The target is chromosome 15 open reading frame 40, from a bilaterian animal, and its sequence may cover only one domain: MPKKAGAASKGKNQSKEPERVPLPLGPVAVDAKGCVTIAIHAKPGSKQSAVTDLTSEAVNIAIAAPPTEGEANTELCRYLSKVLELRKSDVVLDKGGKSREKVVKLLASTTPEEILEKLKKEAEKE

The starting binder is an antibody Fv: VH: QVQLVQSGAEVKKPGASVKVSCKASGYTFTDFGLNWMRQAPGQGLEWMGWIITDVGKPTYADKFQGRVTFTLDTSISTAYMELSRLRSDDTAVYYCARFAPDGYLLFLYWGQGTLVTVSS VL: DVVMTQSPLSLPVTLGQPASISCRSSQSLVASNGETRLHWYLQKPGQSPQLLIYLVSNRASGVPDRFSGSGSGTDFTLKISRVEAEDVGVYYCMQAFKLPLTFGQGTKLEIK

Folding the sequences together gives this model.
Amino acid sequence: MPKKAGAASKGKNQSKEPERVPLPLGPVAVDAKGCVTIAIHAKPGSKQSAVTDLTSEAVNIAIAAPPTEGEANTELCRYLSKVLELRKSDVVLDKGGKSREKVVKLLASTTPEEILEKLKKEAEKE
Amino acid sequence: QVQLVQSGAEVKKPGASVKVSCKASGYTFTDFGLNWMRQAPGQGLEWMGWIITDVGKPTYADKFQGRVTFTLDTSISTAYMELSRLRSDDTAVYYCARFAPDGYLLFLYWGQGTLVTVSS
Amino acid sequence: DVVMTQSPLSLPVTLGQPASISCRSSQSLVASNGETRLHWYLQKPGQSPQLLIYLVSNRASGVPDRFSGSGSGTDFTLKISRVEAEDVGVYYCMQAFKLPLTFGQGTKLEIK
């Protein structure tokens, strides 16, 4: 039952302090349903929505919306649906509604590698 | 003890449709995606597509687009594959298979297979 | 689509001897996190396929240690150190790097 990357491989010796939600290995992963998930570090209040960087922990995204509850989340999902060429209904916020550390879940059938290619291509436009 | 139990063998004429069922047990049905593969006699395996079981959203391989439909009845933990406008080259064993929980897109559990024979 | 090519397609082997099966992909299967999305399945006569090796080299639960996998990038090998009668069947490699998911043609292992 490898719901959690097995105890033997400890990707997660993170501090037990209350911190941001633990992320899967790499910023773009797959859950057991086959859905791709994306770990996001969000920067609201930007002039233009953009993928600014991909790190080993997260995809850094500037969000062209105020950092008010809901507006940044709505713009994040809209922007990603455009970048990833998915319907808006296929891009849902899974975790982190009130946090800069967010997880977006994709309801489309795809793979992490296909999604990473699109995110990297978008980041290169900067 | 995860099990995927498929419906029995079918004999069909060209032009007909077939609906194969795959009943899951031993786990929470909506937690895992289901895939469909087929294998023509003496041939290798071919992926037909996949369905996200909690939302019921299918994806079909291009070859089958327009002829195949994946559906679910979550109340009985069962997935269905329907293939229409059957041709003789659709004769194959059809398998359902569940993803492993680890996110590696590998098929950990397979149904026993359903032989569909299309003959004139 | 990512094309998977296996060789040989037919592999007669004497009991107790080693066997080696090659699988080649038309493009690299290495994900950005370093994982190589290549899996092996065994289909014994009259049975459904079963997972044998995942992520190139990891044996699935219950798989004997005479089975090993190796490889990198586009070239992969499944080895059986000493073939036993129960190893008869068709071996498939599969890539899980891109959709559609694709299999090699299969290698039929037989005891001669």

The site centres on target A32 to C35 and L107 to E113. VH covers the first stretch, reaches L107 and S109, and forms salt bridges with target K33 and D90, while VL meets S109, T110 and E113. Binder residues are marked VH or VL throughout, and unmarked residues belong to the target. Numbering is sequential along each chain, with no antibody scheme applied. All structures and changes in binding here come from prediction, not measurement. Each variant is made from the template, the best design so far.

VH D31 only grazes target A32 and K33, so what does VH D31G do?

The mutation is predicted to be neutral, and the template stays. Glycine grazes the same residues, suggesting that the aspartate side chain contributes little.

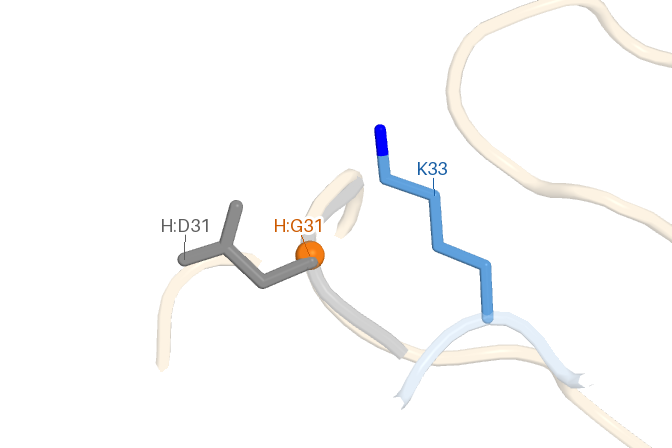
VH D31G near target K33, with the old side chain gray, the new residue orange and the target blue. The close-ups each come from a single predicted structure, whose polar contacts are dashed; some don't hold up in repeat predictions, and the text doesn't count them.

The backbone of VH G33 hydrogen-bonds to that of target A32. How does VH G33A fare?

It is predicted to impair binding severely and is dropped. No reliable pose emerges, so its contacts are unknown. A close approach between backbones may leave no room for even a methyl group.

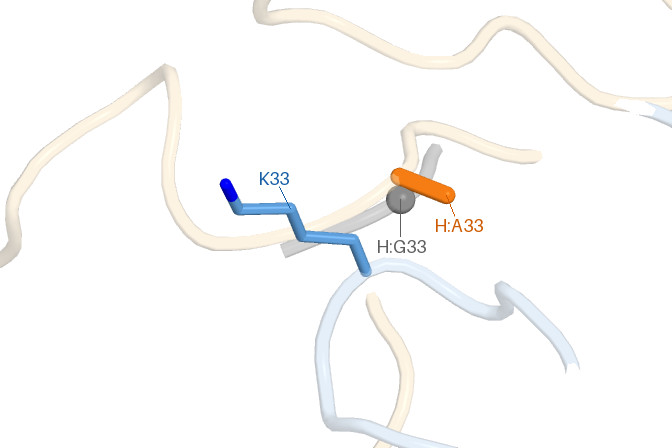
VH G33A, overlaid on the template's pose beside target K33.

What about VH D102M, where the aspartate has no steady contact with the target?

The predicted effect is neutral, so aspartate stays. Methionine rests against target V21, but this nonpolar contact apparently adds little.

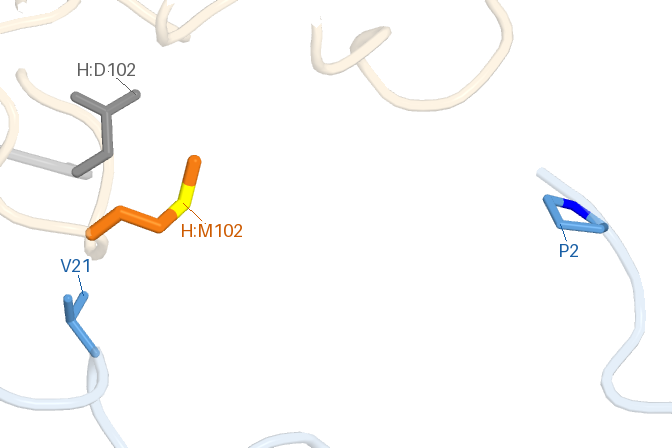
VH D102M with target P2 and V21.

VL R37 forms a salt bridge with target E113. What follows from VL R37W?

This variant is predicted to improve binding and becomes the template. Tryptophan gives up the salt bridge and lies against target P112. The pose shifts, and VH Y104 now touches P22 and hydrogen-bonds to the L23 backbone. Aromatic rings pair well with proline, and these gains probably outweigh the lost charge pair.

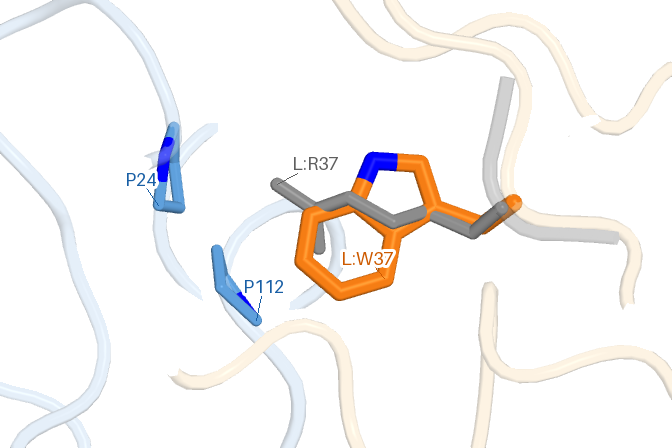
VL R37W with target P24 and P112.

VH I52 sits against target C35 and L107. What happens with its isomer, in VH I52L?

The swap is predicted to be deleterious and is not kept. Leucine touches the same residues, and VH K57 is no longer near the like-charged target R87, so the contacts do not explain the loss. Isoleucine's branching may simply fit better.

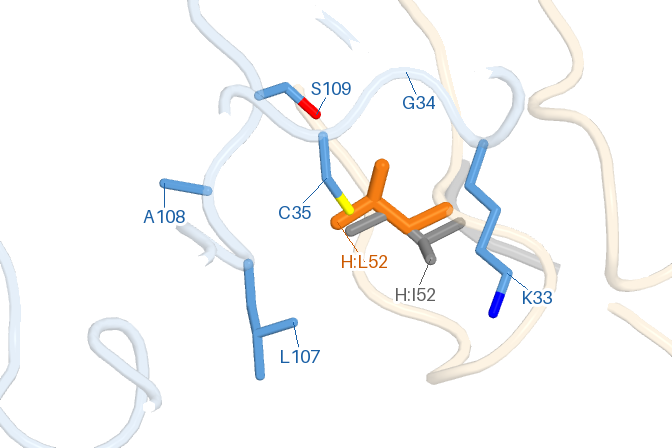
VH I52L among target K33 to C35 and L107 to S109.

VL S61 makes no consistent target contact. What is the effect of VL S61N?

Predicted binding is essentially unchanged, and serine is retained. Although the pose shifts, asparagine finds no steady partner either.

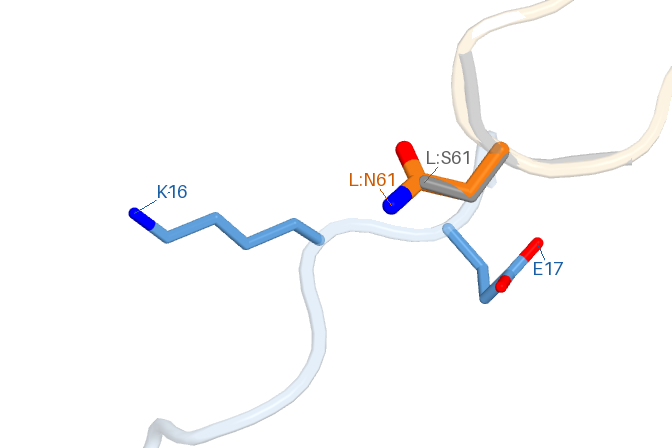
VL S61N with target K16 and E17.

VH T59 leans on target S109. How does VH T59E compare?

It is predicted to be strongly deleterious and is discarded. Glutamate touches A108 and S109 and hydrogen-bonds to S109, so the contacts alone do not account for the result. One possibility is that the longer, charged side chain sheds water without finding a compensating positive charge.

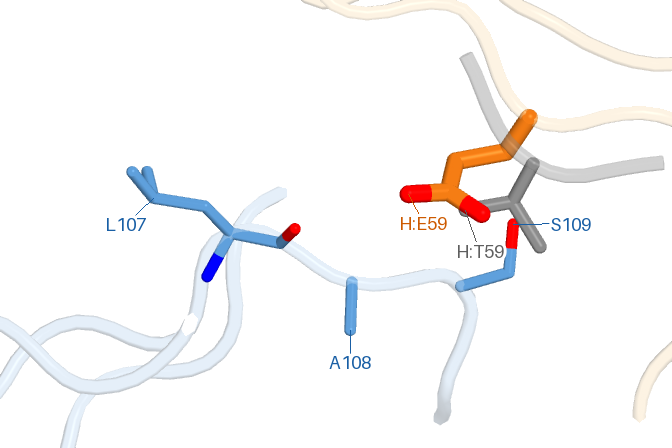
VH T59E beside target L107, A108 and S109.

VL F97 contacts target E113, and its backbone hydrogen-bonds to T111. What does VL F97A change?

The mutation is predicted to be neutral and is not carried forward. Alanine loses the E113 contact but keeps the backbone hydrogen bond, suggesting that the ring is dispensable.

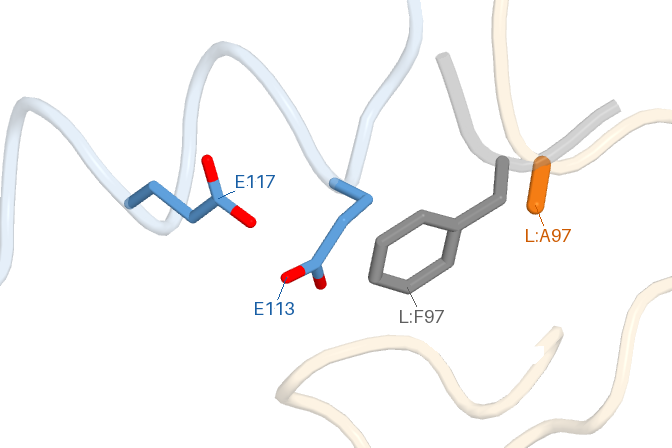
VL F97A with target E113 and E117.

VL A31 also lies against target E113. What comes of VL A31V?

This variant is predicted to bind about as well as the template, which stays. The pose shifts and valine only brushes E113, so the added bulk seems to buy no extra packing.

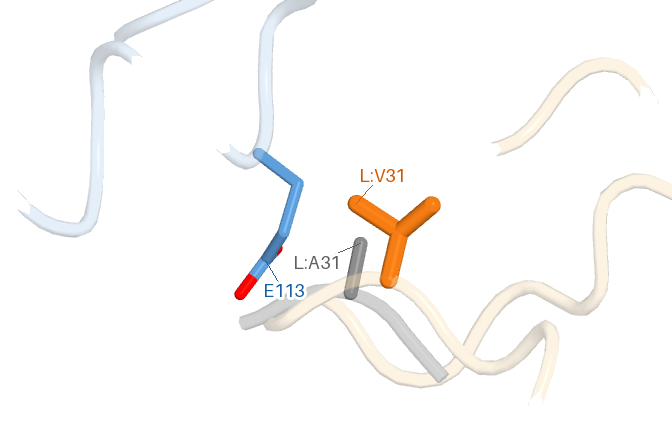
VL A31V next to target E113.

VH D102 still lacks a steady partner. How does VH D102G turn out?

Its predicted effect is neutral, and it is set aside. Glycine skims target P22 and V30, while VL A31 loses its E113 contact. With methionine and glycine both tolerated, this position appears undemanding.

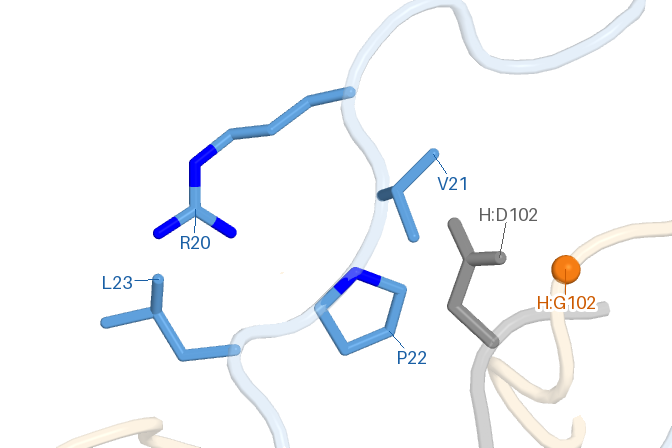
VH D102G alongside target R20 to L23.

The ring of VH F99 covers target G34. What does VH F99Q do?

It is predicted to impair binding greatly, so phenylalanine stays. Glutamine makes only glancing contact with D31 to G34, and VH Y104 loses its contact with P22. Glycine leaves the target backbone exposed, and a flat ring probably covers it better than a flexible, polar side chain can.

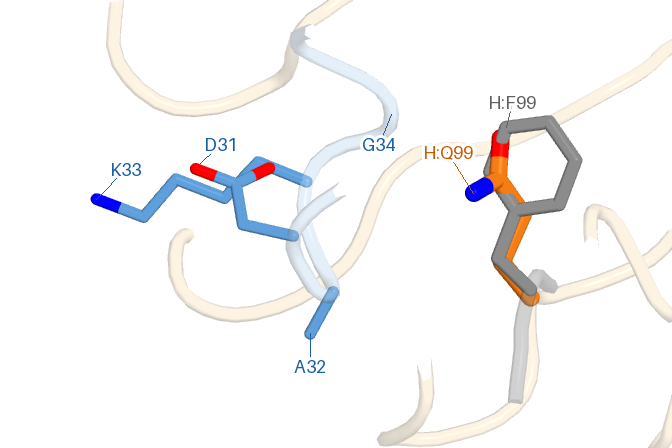
VH F99Q facing target D31 to G34.

VL N33 touches target L25 and hydrogen-bonds to its backbone. What results from VL N33Y?

The mutation is predicted to be beneficial and joins VL R37W in the template. Tyrosine spreads across target L25, G26, P27, T55, S56 and L116 and hydrogen-bonds to the T55 backbone. VH Y104 loses its bond to L23 and VL A31 its contact with E113, but the ring's broader cover of a partly nonpolar patch likely outweighs both.

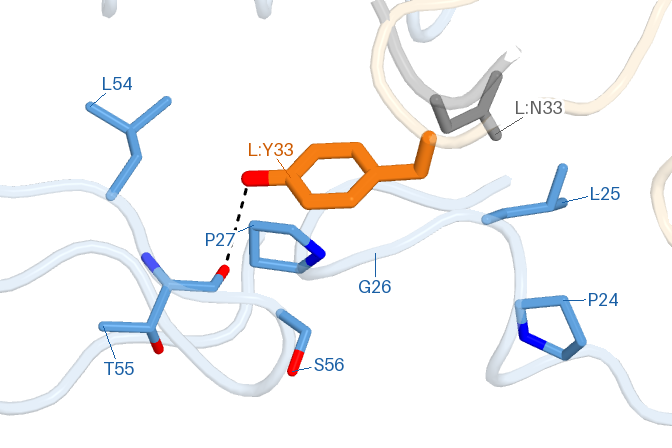
VL N33Y with target P24 to P27 and L54 to S56.

VH L105 rests on target V30. How does binding respond to VH L105R?

It is predicted to improve greatly, and this variant becomes the template. Arginine keeps the V30 contact and hydrogen-bonds to the backbones of G34 and T110. Its aliphatic stem probably stands in for leucine while its tip links the two main stretches of the site.

The pose also shifts. VH W50 gains a hydrogen bond to the K33 backbone and VL A31 regains E113, while hydrogen bonds are lost between VH T59 and S109, VL Y33 and T55, and VL F97 and T111.

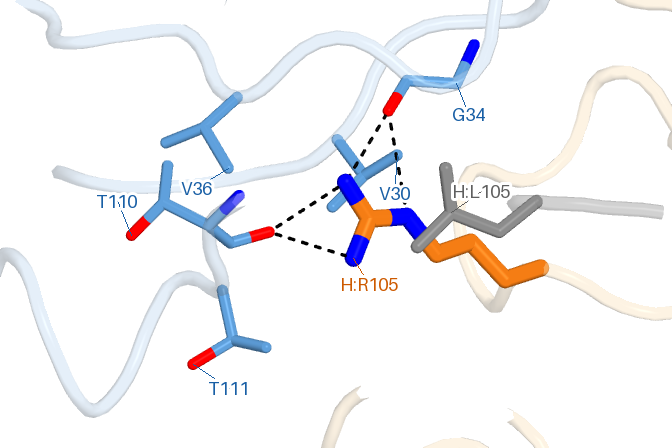
VH L105R among target V30, G34, V36, T110 and T111.

VH R98 has no stable contact with the target. What happens with VH R98A?

The change is predicted to be neutral and is not adopted. Alanine has no steady contact either. Elsewhere, VH G26 forms a backbone hydrogen bond with target M1, and VH Y27 touches M1 and P2, but contacts with a probably flexible terminus may be worth little.

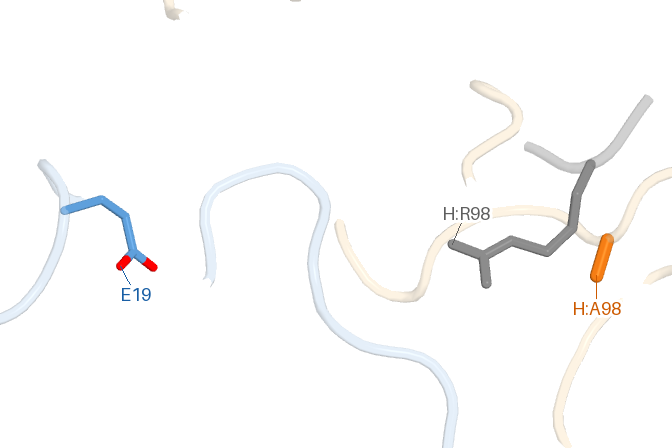
VH R98A with target E19.

VH T30 makes only light contact with target K33. What is the effect of VH T30D?

Predicted binding stays about level, and the template is retained. The pose shifts, yet aspartate still only grazes K33. An opposite charge nearby does not guarantee a salt bridge.

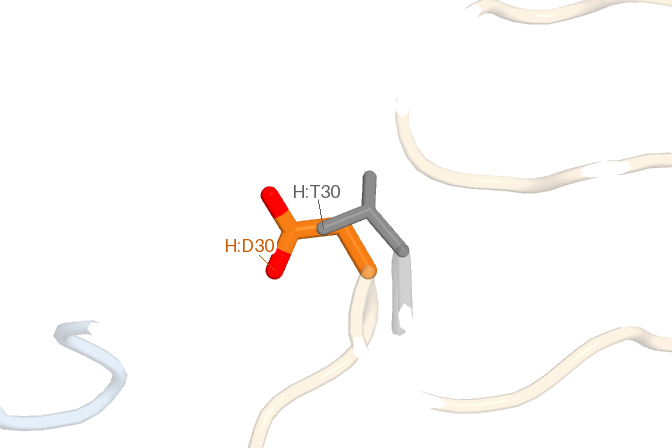
VH T30D, with no target residue near enough to be drawn.

Which design comes out best overall?

It combines VH L105R with VL N33Y/R37W and is predicted to bind far better than the starting Fv, with a confidently modelled interface: VH: QVQLVQSGAEVKKPGASVKVSCKASGYTFTDFGLNWMRQAPGQGLEWMGWIITDVGKPTYADKFQGRVTFTLDTSISTAYMELSRLRSDDTAVYYCARFAPDGYRLFLYWGQGTLVTVSS VL: DVVMTQSPLSLPVTLGQPASISCRSSQSLVASYGETWLHWYLQKPGQSPQLLIYLVSNRASGVPDRFSGSGSGTDFTLKISRVEAEDVGVYYCMQAFKLPLTFGQGTKLEIK

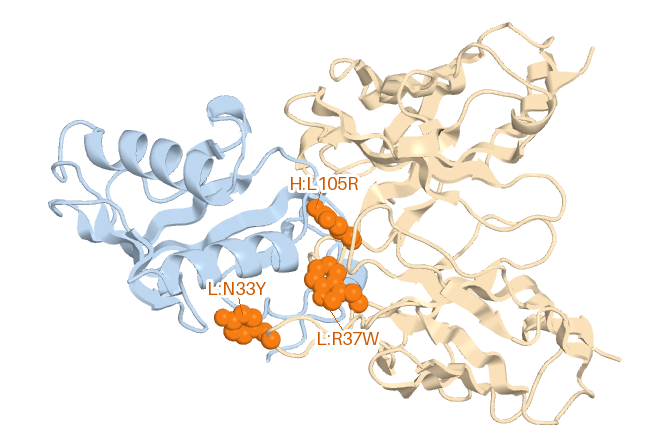
The final complex, with the target pale blue, the binder pale orange and the mutated side chains as orange spheres.

What does this target want from a binder?

The predictions favor arginine at VH 105, lying on target V30 and bonding to the G34 and T110 backbones. They also favor aromatic side chains: tryptophan at VL 37 against P112, tyrosine at VL 33 across L25 to P27, S56 and L116, and phenylalanine at VH 99 over G34. VH W50 and the salt bridges from VH D54 to K33 and VH K57 to D90 persist in the modelled interface, though no variant tests them.

In VH, the predictions favor keeping glycine at 33 against the target backbone, isoleucine at 52 and threonine at 59. They argue against added bulk at VH 33, leucine at VH 52, glutamate at VH 59 and glutamine at VH 99. Little gain is expected from the mutations tried at loosely engaged positions, or from extra contacts at the fringe of the site.